The surface this antibody covers is mostly helical. It offers a ridge of tryptophan, proline and glutamine, surrounded by charged side chains of both signs. The target is L-rhamnose mutarotase from Eubacteriales, and the binder is an Fv, a pair of heavy-chain and light-chain variable domains.

Target sequence: MIRIGRTARLKPDGLEGYQRLHTAVWPQIKEVLKKAGIRNYSIFCADGLLFSYYEVEERNLGQIEKMWAENQICAEWEAEADRFREPWNPQTSQDIWKDMEPVFYLE

Starting design: VH: EVQLVESGGGLVKPGGSLKLSCAASGFAFDEFPMSWVRQSPEKRLEWVATIFPDPDVKYYPDSVKGRFTISRDNAKNTLYLQMSSLRSDDTAIYYCTRLGPETWAFEYWGQGTILTVSS VL: DIVVTQSPKFMSTSAGDRVSITCKARQDVLSFLNWYQQKPGQSPKLLIYRASDRHTGVPDRFTGSGSGTDFTLTISSVQSEDVADYFCQQNGSLRTTFGAGTKLELK

Predicted starting complex, target first:
């Protein structure tokens, strides 16, 4: 199992809508996450920033990217979430999530 | 017993407007997503709109987006479909349906109300 | 929109026969394929959801199977009350779509 942490920016008034979207996550999205072998998926917010965490077997990393790209529901989900998120550098990139470096782990 | 009763169908000219209603009973209406599904004279089924317990969360296909508005009044246990800019290919039986929140299947259907769009 | 192709269009069978109706999606719809029955003059009724789960009150002779793109509804012993149109519906996308239907008749 490897641990993945990522961070993203909310739009200035995006928190309420983002939280609302996650009160009833689409069942198709939950099925994709489970089939990809993603475990302990959590999203946190502080100071207009999102922080996501999940665990996955390293051998399944390519499968995650493939499943997310191949399922239309995933693109539809990202479009809804993007109503409330913004890119880190909108003038140069449309990247929403930024990888975080792990600092500490205790089992 | 889940019951869904549609009303408000009729004959409308192209470009016209009409509002459909669906009276719901036998379940906690405010806890379920609701949908409209239509059936053409050729028996083809087409999803038309969905609204979630949060009434600001709504989805439409491209065929009706911008022309139709789904809404709900949770105090009256009533679902609505406001239709405008109607076209002849909107002619159908319109069904009110209850959507399963974890399945997104159309679990229960009303008897339908008929919309005819004709000159 | 994800096209689903239903076959056969028409089926004539004898009471007690085992019959199968197929639904093919052009894209992966995960397990999100539902089956409906519509008797003459009636509204559709849900039979099977999530590919294989029976809705409340549906007889055991109705079984659903498949995942991804290929799905089957099987009636293990056709009864006279099973004369109806049958429709599949994918909701592997927000833009849910229905098959064109299968008419089941008894000889």
């Amino acid at each position: 199992m490897i641990r993945i942490g990522r961070t993203a920016r909310l739009k200035p008034d995006g928190l309420e809508g983002y939280q609302r979207l996650h009160t009833a996550v689409w069942p198709q999205i939950k099925e994709v996450l489970k089939k990809a072998g993603i475990r302990n998926y959590s999203i946190f917010c502080a100071d207009g920033l999102l922080f996501s965490y999940y665990e996955v077997e390293e051998r399944n990393l390519g499968q995650i990217e493939k499943m997310w790209a191949e399922n239309q529901i995933c693109a539809e989900w990202e479009a809804e979430a993007d109503r409330f998120r913004e890119p880190w550098n909108p003038q140069t990139s449309q990247d929403i999530w930024k990888d975080m470096e792990p600092v500490f782990y205790l089992e | 017993e889940v019951q869904l009763v549609e009303s408000g169908g009729g004959l409308v000219k192209p470009g016209g407007s009409l509002k459909l209603s669906c009276a719901a009973s036998g379940f906690a209406f405010d806890e379920f997503p609701m949908s409209w599904v239509r059936q053409s004279p050729e028996k083809r089924l087409e999803w038309v709109a969905t609204i979630f317990p949060d009434p600001d969360v709504k989805y439409y296909p491209d065929s009706v987006k911008g022309r139709f508005t789904i809404s709900r009044d949770n105090a009256k246990n009533t679902l609505y479909l406001q239709m405008s800019s109607l076209r002849s290919d909107d002619t159908a039986i319109y069904y009110c349906t209850r959507l399963g929140p974890e399945t997104w299947a159309f679990e229960y259907w009303g008897q339908g109300t008929i919309l005819t769009v004709s000159s | 929109d994800i096209v689903v192709t239903q076959s056969p269009k028409f089926m004539s069978t004898s009471a007690g026969d085992r019959v199968s109706i197929t639904c093919k999606a052009r894209q992966d719809v995960l397990s999100f394929l539902n089956w409906y029955q519509q008797k003459p003059g009636q509204s559709p009724k849900l039979l099977i959801y999530r590919a294989s789960d029976r809705h409340t009150g549906v007889p055991d002779r109705f079984t659903g199977s498949g995942s991804g793109t290929d799905f089957t509804l099987t009636i293990s012993s056709v009864q006279s009350e099973d004369v109806a149109d049958y429709f599949c519906q994918q909701n592997g996308s927000l833009r849910t779509t229905f098959g064109a239907g299968t008419k089941l008749e008894l000889k």

All structures and binding effects here are computed predictions, not experimental findings. Residues are numbered sequentially along each chain, rather than by an antibody scheme.

At the start, heavy-chain W104 and light-chain F32 lie against the target's ridge of W26, P27 and Q28. Heavy-chain D54 and D56 pair with target R20, heavy-chain E102 with target K30, and light-chain R50 with target E31. Each step mutates the running best, initially the starting design, and only improvements are carried forward.

## Step 1: Light-chain L30F and F32L

Would a variant with L30F and F32L in CDR-L1 outcompete the running best? No, it is predicted to lose badly. The new F30 shifts from target Q28 toward E31 and K35, while L32 keeps its predecessor's partners. Light-chain D28 gains a salt bridge to target K35, but target E31 loses its hydrogen bonds to light-chain S31 and its salt bridge to light-chain R50. That disruption may explain the loss, though neither mutation can be blamed alone.

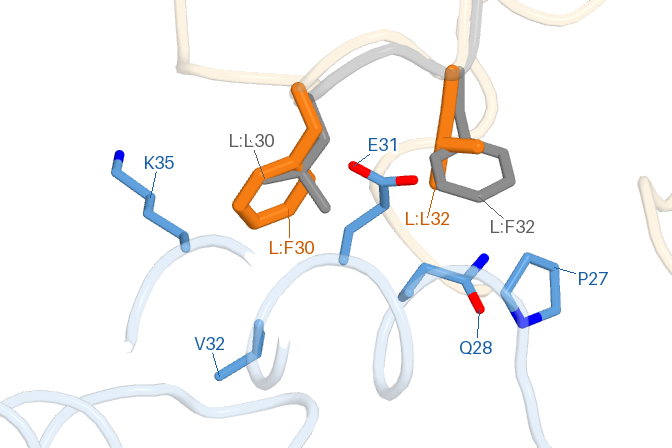
Light-chain L30F and F32L near target P27, Q28, E31, V32 and K35, with the old binder overlaid on the new pose, old side chains gray, new ones orange and target residues blue. Dashes in these pictures mark polar contacts in a single prediction; a bond that most other predictions lack is treated as absent in the text.

## Step 2: Light-chain H55F

What should H55F in CDR-L2 do to complex formation? It is predicted to leave it about the same. Neither ring makes lasting contact with the target. A hydrogen bond appears between heavy-chain Y59 and target E80, without evident benefit.

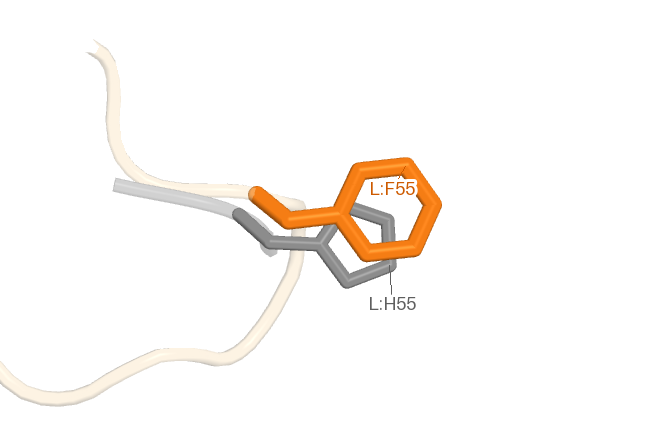
Light-chain H55F, with no target residue close enough to draw.

## Step 3: Heavy-chain W104F

Is W104F in CDR-H3 likely to harm binding? No, it is likely neutral. Phenylalanine still covers target W26 and P27 but gives up Q28, and light-chain L30 loses its packing. Meanwhile, heavy-chain F52 reaches target W26 and heavy-chain Y59 bonds to target E80. A smaller aromatic ring seems adequate, perhaps helped by these adjustments.

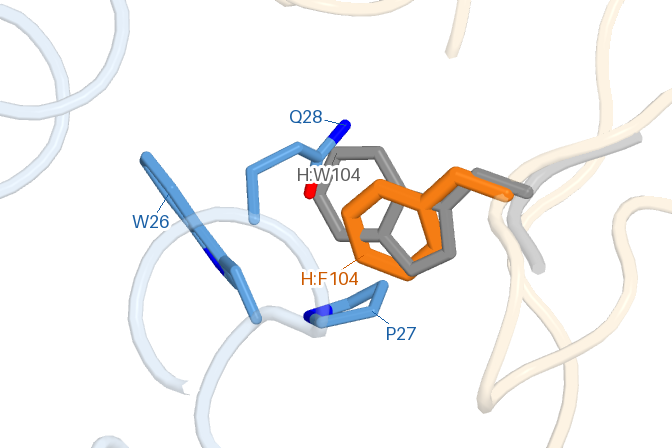
Heavy-chain W104F beside target W26, P27 and Q28.

## Step 4: Heavy-chain E102D

Does E102D in CDR-H3 make the binder less effective? No, it is modelled as about equally effective. Aspartate keeps the charge but is a carbon shorter, and the salt bridge to target K30 fades to a glancing contact. That bridge apparently contributes little.

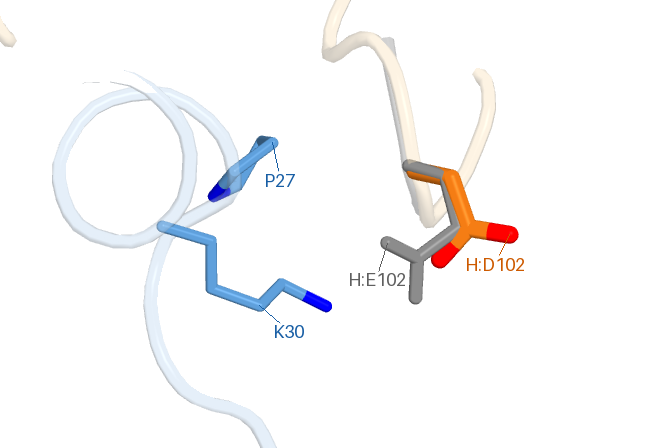
Heavy-chain E102D near target P27 and K30.

## Step 5: Light-chain R50K and S93P

Is R50K in CDR-L2, together with S93P in CDR-L3, a gain or a loss? Seemingly a loss, by prediction. Lysine preserves the salt bridge to target E31. Proline rests against target W26 but cannot supply serine's hydrogen bonds to Q72 and E76. Backbone bonds from light-chain S31 and L94 also disappear. These losses may outweigh new heavy-chain packing on target R20 and A24, though the mutations' effects are not separated.

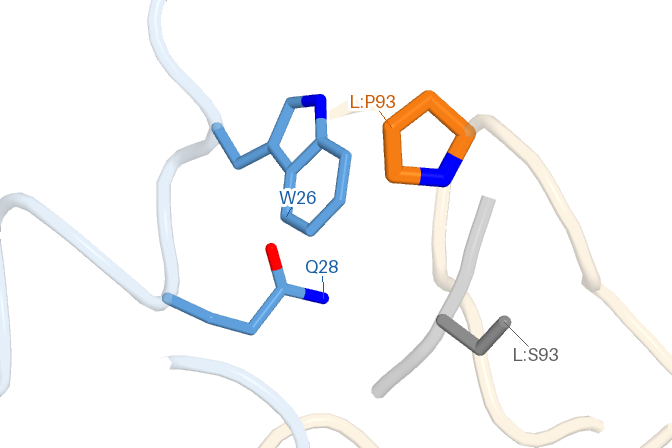
Light-chain S93P near target W26 and Q28, with the old binder overlaid on the new pose.

## Step 6: Light-chain L94V

Would L94V in CDR-L3 outcompete the running best? Yes, the prediction is that it would, and this variant becomes the running best. Like leucine, valine sits against target W26 and E76, with a backbone hydrogen bond to E76. Heavy-chain Y59 gains a hydrogen bond to target E80, but that also happens in neutral steps, so the contacts do not fully explain the gain.

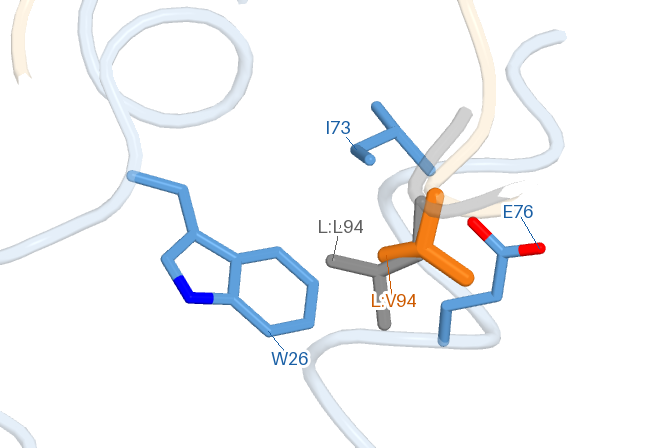
Light-chain L94V beside target W26, I73 and E76.

## Step 7: Heavy-chain Y59L

How should Y59L in CDR-H2 affect complex formation? It is predicted to be disfavored. Tyrosine leans on target W26 and hydrogen-bonds to E80, whereas leucine holds no persistent contact. The position probably benefits from the ring's reach and its hydroxyl.

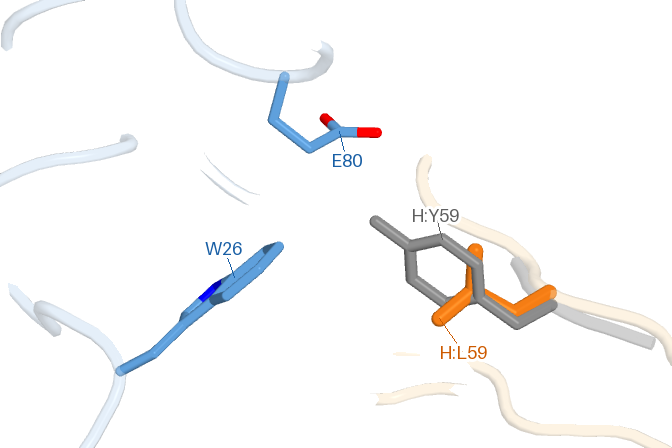
Heavy-chain Y59L near target W26 and E80.

## Step 8: Light-chain F32L and R50N

Are F32L and R50N together likely to harm binding? Yes, the predicted harm is large. Leucine loses the ring's contact with target P27, and the short, neutral asparagine cannot replace arginine's salt bridge to target E31. Light-chain S31 also loses its backbone bond to that glutamate. Eroding packing and polar contacts together is a plausible cause.

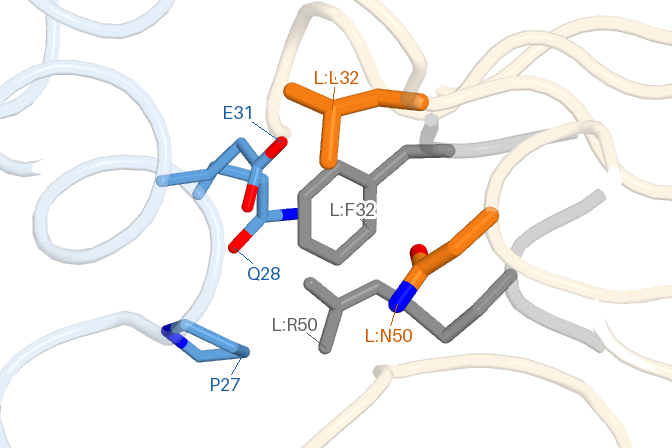
Light-chain F32L and R50N near target P27, Q28 and E31.

## Step 9: Light-chain G92N

Does G92N in CDR-L3 make the binder less effective? Yes, it is predicted to bind less well. Asparagine keeps the backbone bond to target I73 and adds packing and a hydrogen bond with N71. However, light-chain L30 leaves target Q28 and V32, and heavy-chain Y59 leaves target W26. Making room for a side chain may unsettle the surrounding fit.

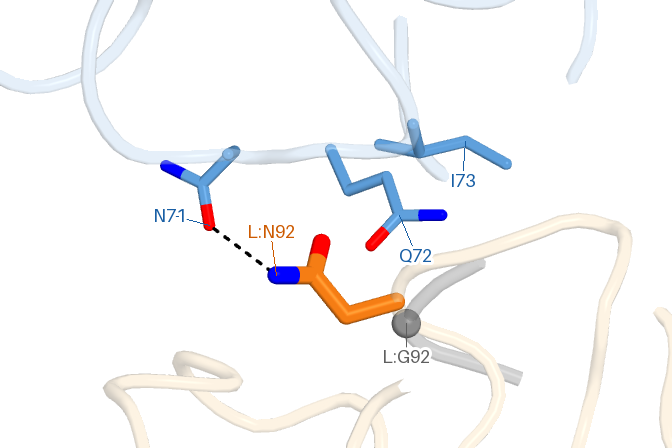
Light-chain G92N beside target N71, Q72 and I73.

## Step 10: Light-chain F32Y

Is F32Y a gain or a loss for binding? The prediction suggests a wash. Tyrosine stays on target P27 and Q28, but target E31 loses both the ring contact and its salt bridge to light-chain R50. New packing by heavy-chain V57 on target E80 and heavy-chain W104 on target I73 may compensate.

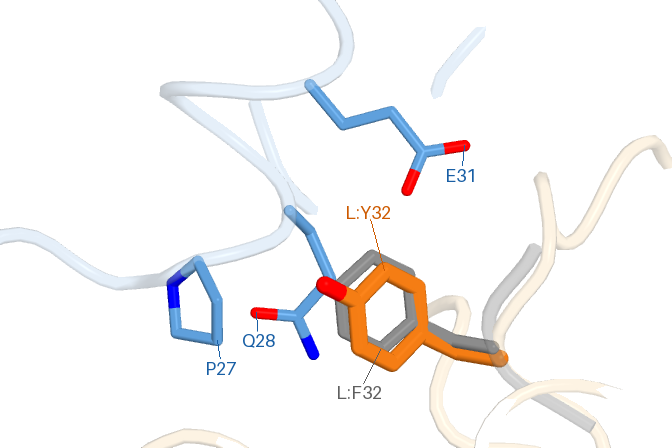
Light-chain F32Y beside target P27, Q28 and E31.

## Step 11: Heavy-chain V57F and light-chain T96S

Would V57F in CDR-H2 with T96S in CDR-L3 outcompete the running best? Yes, it is expected to, and both mutations join light-chain L94V in the running best. Where valine only grazes target R83, phenylalanine nestles against R20, L21 and F84, and heavy-chain D56 regains its salt bridge to target R20. Light-chain position 96 has no stable contact before or after. The ring's cover of a largely nonpolar patch is the likelier explanation, but it is not tested alone.

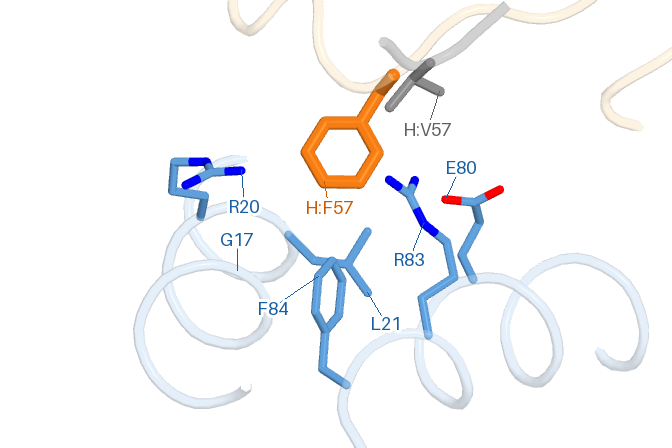
Heavy-chain V57F among target G17, R20, L21, E80, R83 and F84.

## Step 12: Heavy-chain E31D

What should E31D in CDR-H1 do to complex formation? It is predicted to leave it essentially unaffected. Neither acid engages the target steadily, so shortening this side chain presumably matters little.

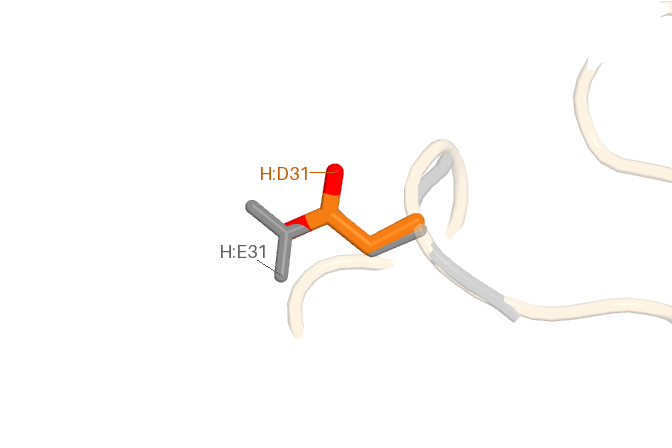
Heavy-chain E31D, with no target residue close enough to draw.

## Step 13: Light-chain V94Y

Is V94Y likely to harm binding? No, it is likely neutral. Tyrosine retains the packing against target W26 and E76 and the backbone bond to E76, although light-chain S93 loses its packing on target Q72. Since a large ring does as well as valine, size alone seems not to govern this position.

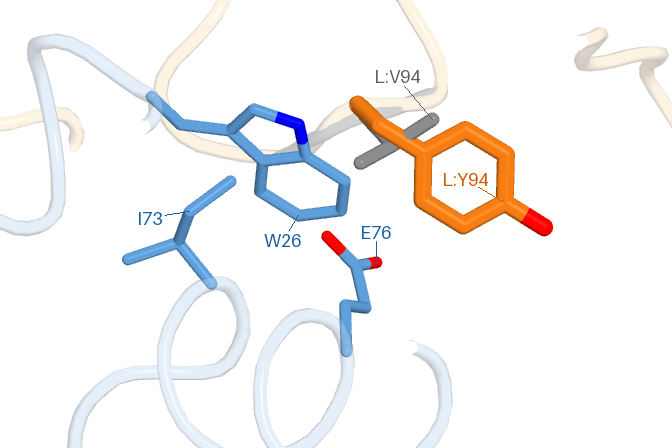
Light-chain V94Y beside target W26, I73 and E76.

## Step 14: Heavy-chain T103P and light-chain V94T

Do T103P in CDR-H3 and V94T in CDR-L3 make the binder less effective? Yes, far less, by prediction. Threonine keeps valine's contacts and adds a hydrogen bond to target E76, but light-chain S93 loses its bonds to target Q72 and E76. Heavy-chain position 103 has no firm contact either way, yet its neighbor E102 loses the salt bridge to target K30. Proline may distort its loop, threonine may compete with the serine, or both.

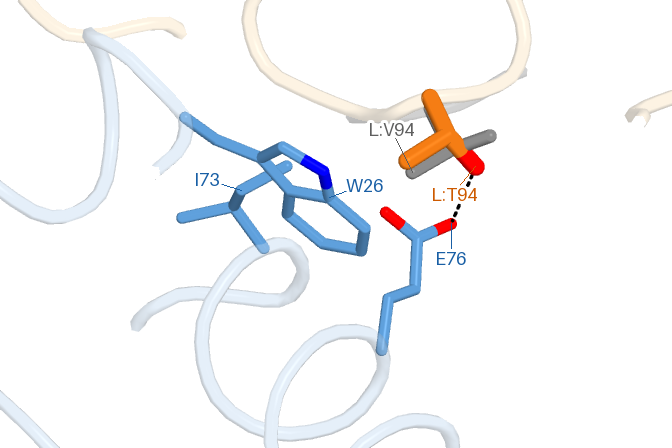
Light-chain V94T beside target W26, I73 and E76.

## Step 15: Light-chain D28T and G92P

Is D28T in CDR-L1, together with G92P in CDR-L3, a gain or a loss? It is computed to be a large loss. Threonine drops a faint contact with target N71, while proline, like glycine, only brushes target I73. Nearby, light-chain L30 comes off target Q28 and V32, and light-chain S31 loses its backbone bond to target E31. Replacing flexible glycine with rigid proline could be responsible, though D28T may contribute.

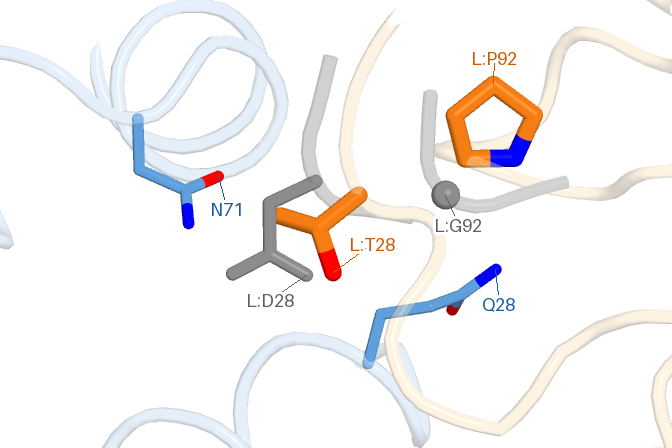
Light-chain G92P and D28T near target Q28 and N71.

## Step 16: Light-chain G92E

Would the G92E variant outcompete the running best? No, it is predicted to fall far behind. Glutamate makes more contact than glycine, lying against target N71 and I73 and bonding to the I73 backbone. Yet light-chain L30 loses target Q28, and light-chain R50 loses its salt bridge to target E31. Every variant replacing this glycine fares worse, suggesting that the loop needs its small size or backbone freedom.

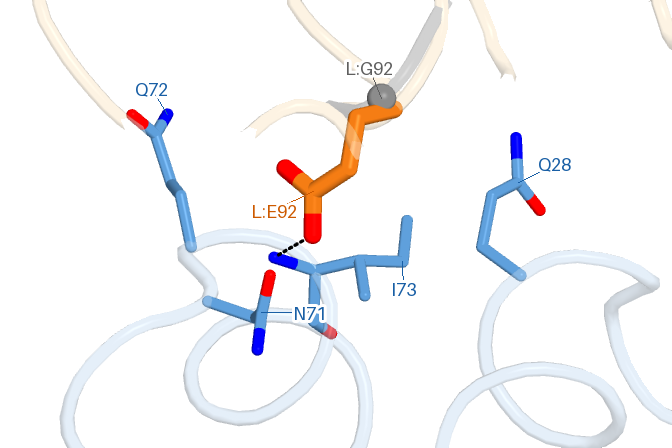
Light-chain G92E among target Q28, N71, Q72 and I73.

## Step 17: Heavy-chain W104S and light-chain S93H

How should W104S with S93H affect complex formation? It is predicted to be strongly disfavored. Histidine preserves the hydrogen bonds to target Q72 and E76 and adds packing on E76. The new heavy-chain serine trades tryptophan's broad cover of target W26, P27 and Q28 for a hydrogen bond to Q28. Losing the aromatic surface is the likelier cause, although neither mutation is isolated.

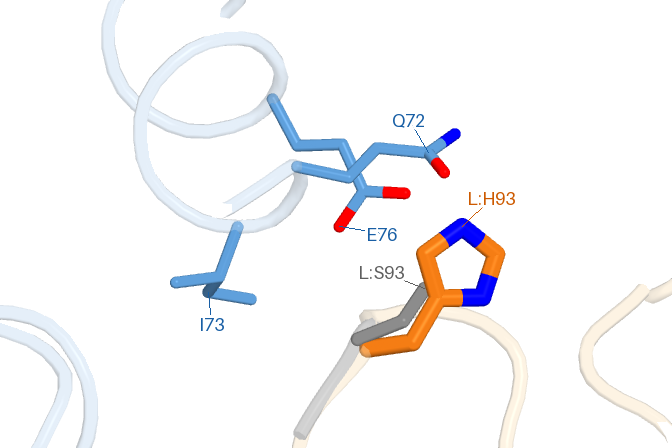
Light-chain S93H beside target Q72, I73 and E76.

## Step 18: Light-chain L30W

Is L30W likely to harm binding? Yes, it is predicted to be harmful. Tryptophan leaves leucine's place on target Q28 and V32 for K35, M67 and N71, and light-chain S31 loses its hydrogen bonds to target E31. The variant containing L30F loses the same bonds, suggesting that a bulky ring here displaces CDR-L1.

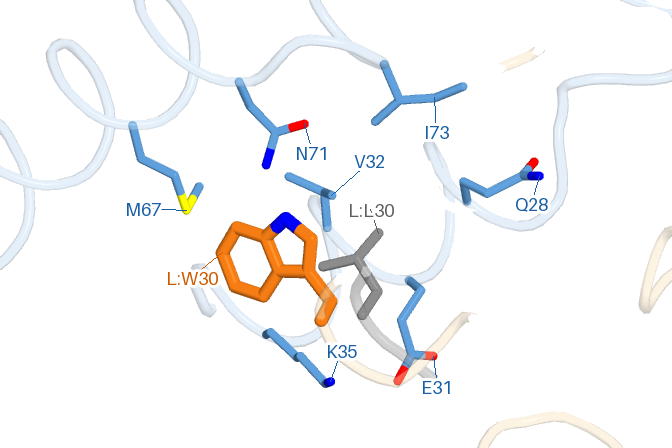
Light-chain L30W near target Q28, E31, V32, K35, M67 and N71.

## What this target wants

The best design overall carries light-chain L94V and T96S and heavy-chain V57F. It is predicted to bind better than the start, with a confidently modelled interface.

Final design: VH: EVQLVESGGGLVKPGGSLKLSCAASGFAFDEFPMSWVRQSPEKRLEWVATIFPDPDFKYYPDSVKGRFTISRDNAKNTLYLQMSSLRSDDTAIYYCTRLGPETWAFEYWGQGTILTVSS VL: DIVVTQSPKFMSTSAGDRVSITCKARQDVLSFLNWYQQKPGQSPKLLIYRASDRHTGVPDRFTGSGSGTDFTLTISSVQSEDVADYFCQQNGSVRSTFGAGTKLELK

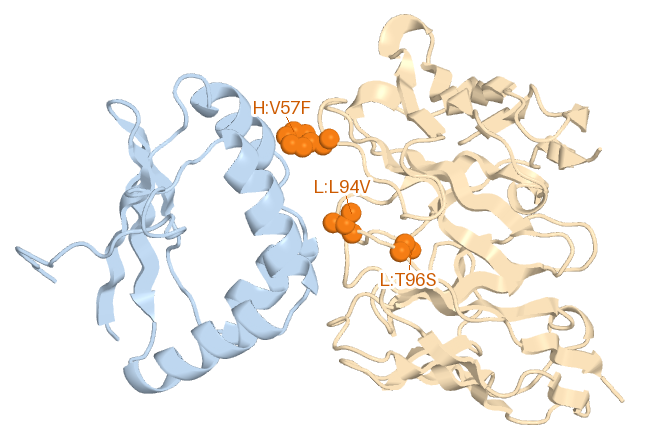
The final complex, with the target pale blue, the binder pale orange and side chains that differ from the start as orange spheres.

The predictions favor aromatic cover for the target's W26, P27 and Q28 ridge: tryptophan or phenylalanine at heavy-chain 104, and phenylalanine or tyrosine at light-chain 32. They also favor tyrosine at heavy-chain 59 beside target E80 and, on the evidence of a paired mutation, phenylalanine at heavy-chain 57 against target R20, L21 and F84.

Around those rings, the favored light chain has leucine at 30, glycine at 92 and valine or tyrosine at 94. Its S31 hydrogen-bonds to target E31, and its S93 to target Q72 and E76. The best design also places opposite charges against target R20, K30 and E31, though the bridge to either of the last two can lapse without a predicted penalty.

The predictions argue against bulky rings at light-chain 30, replacing the glycine at light-chain 92, and swapping interface aromatics for leucine or serine. New loop prolines also fare poorly, although each is tested alongside another mutation. Here, a new contact seldom appears to pay for disturbing the fit of its neighbors.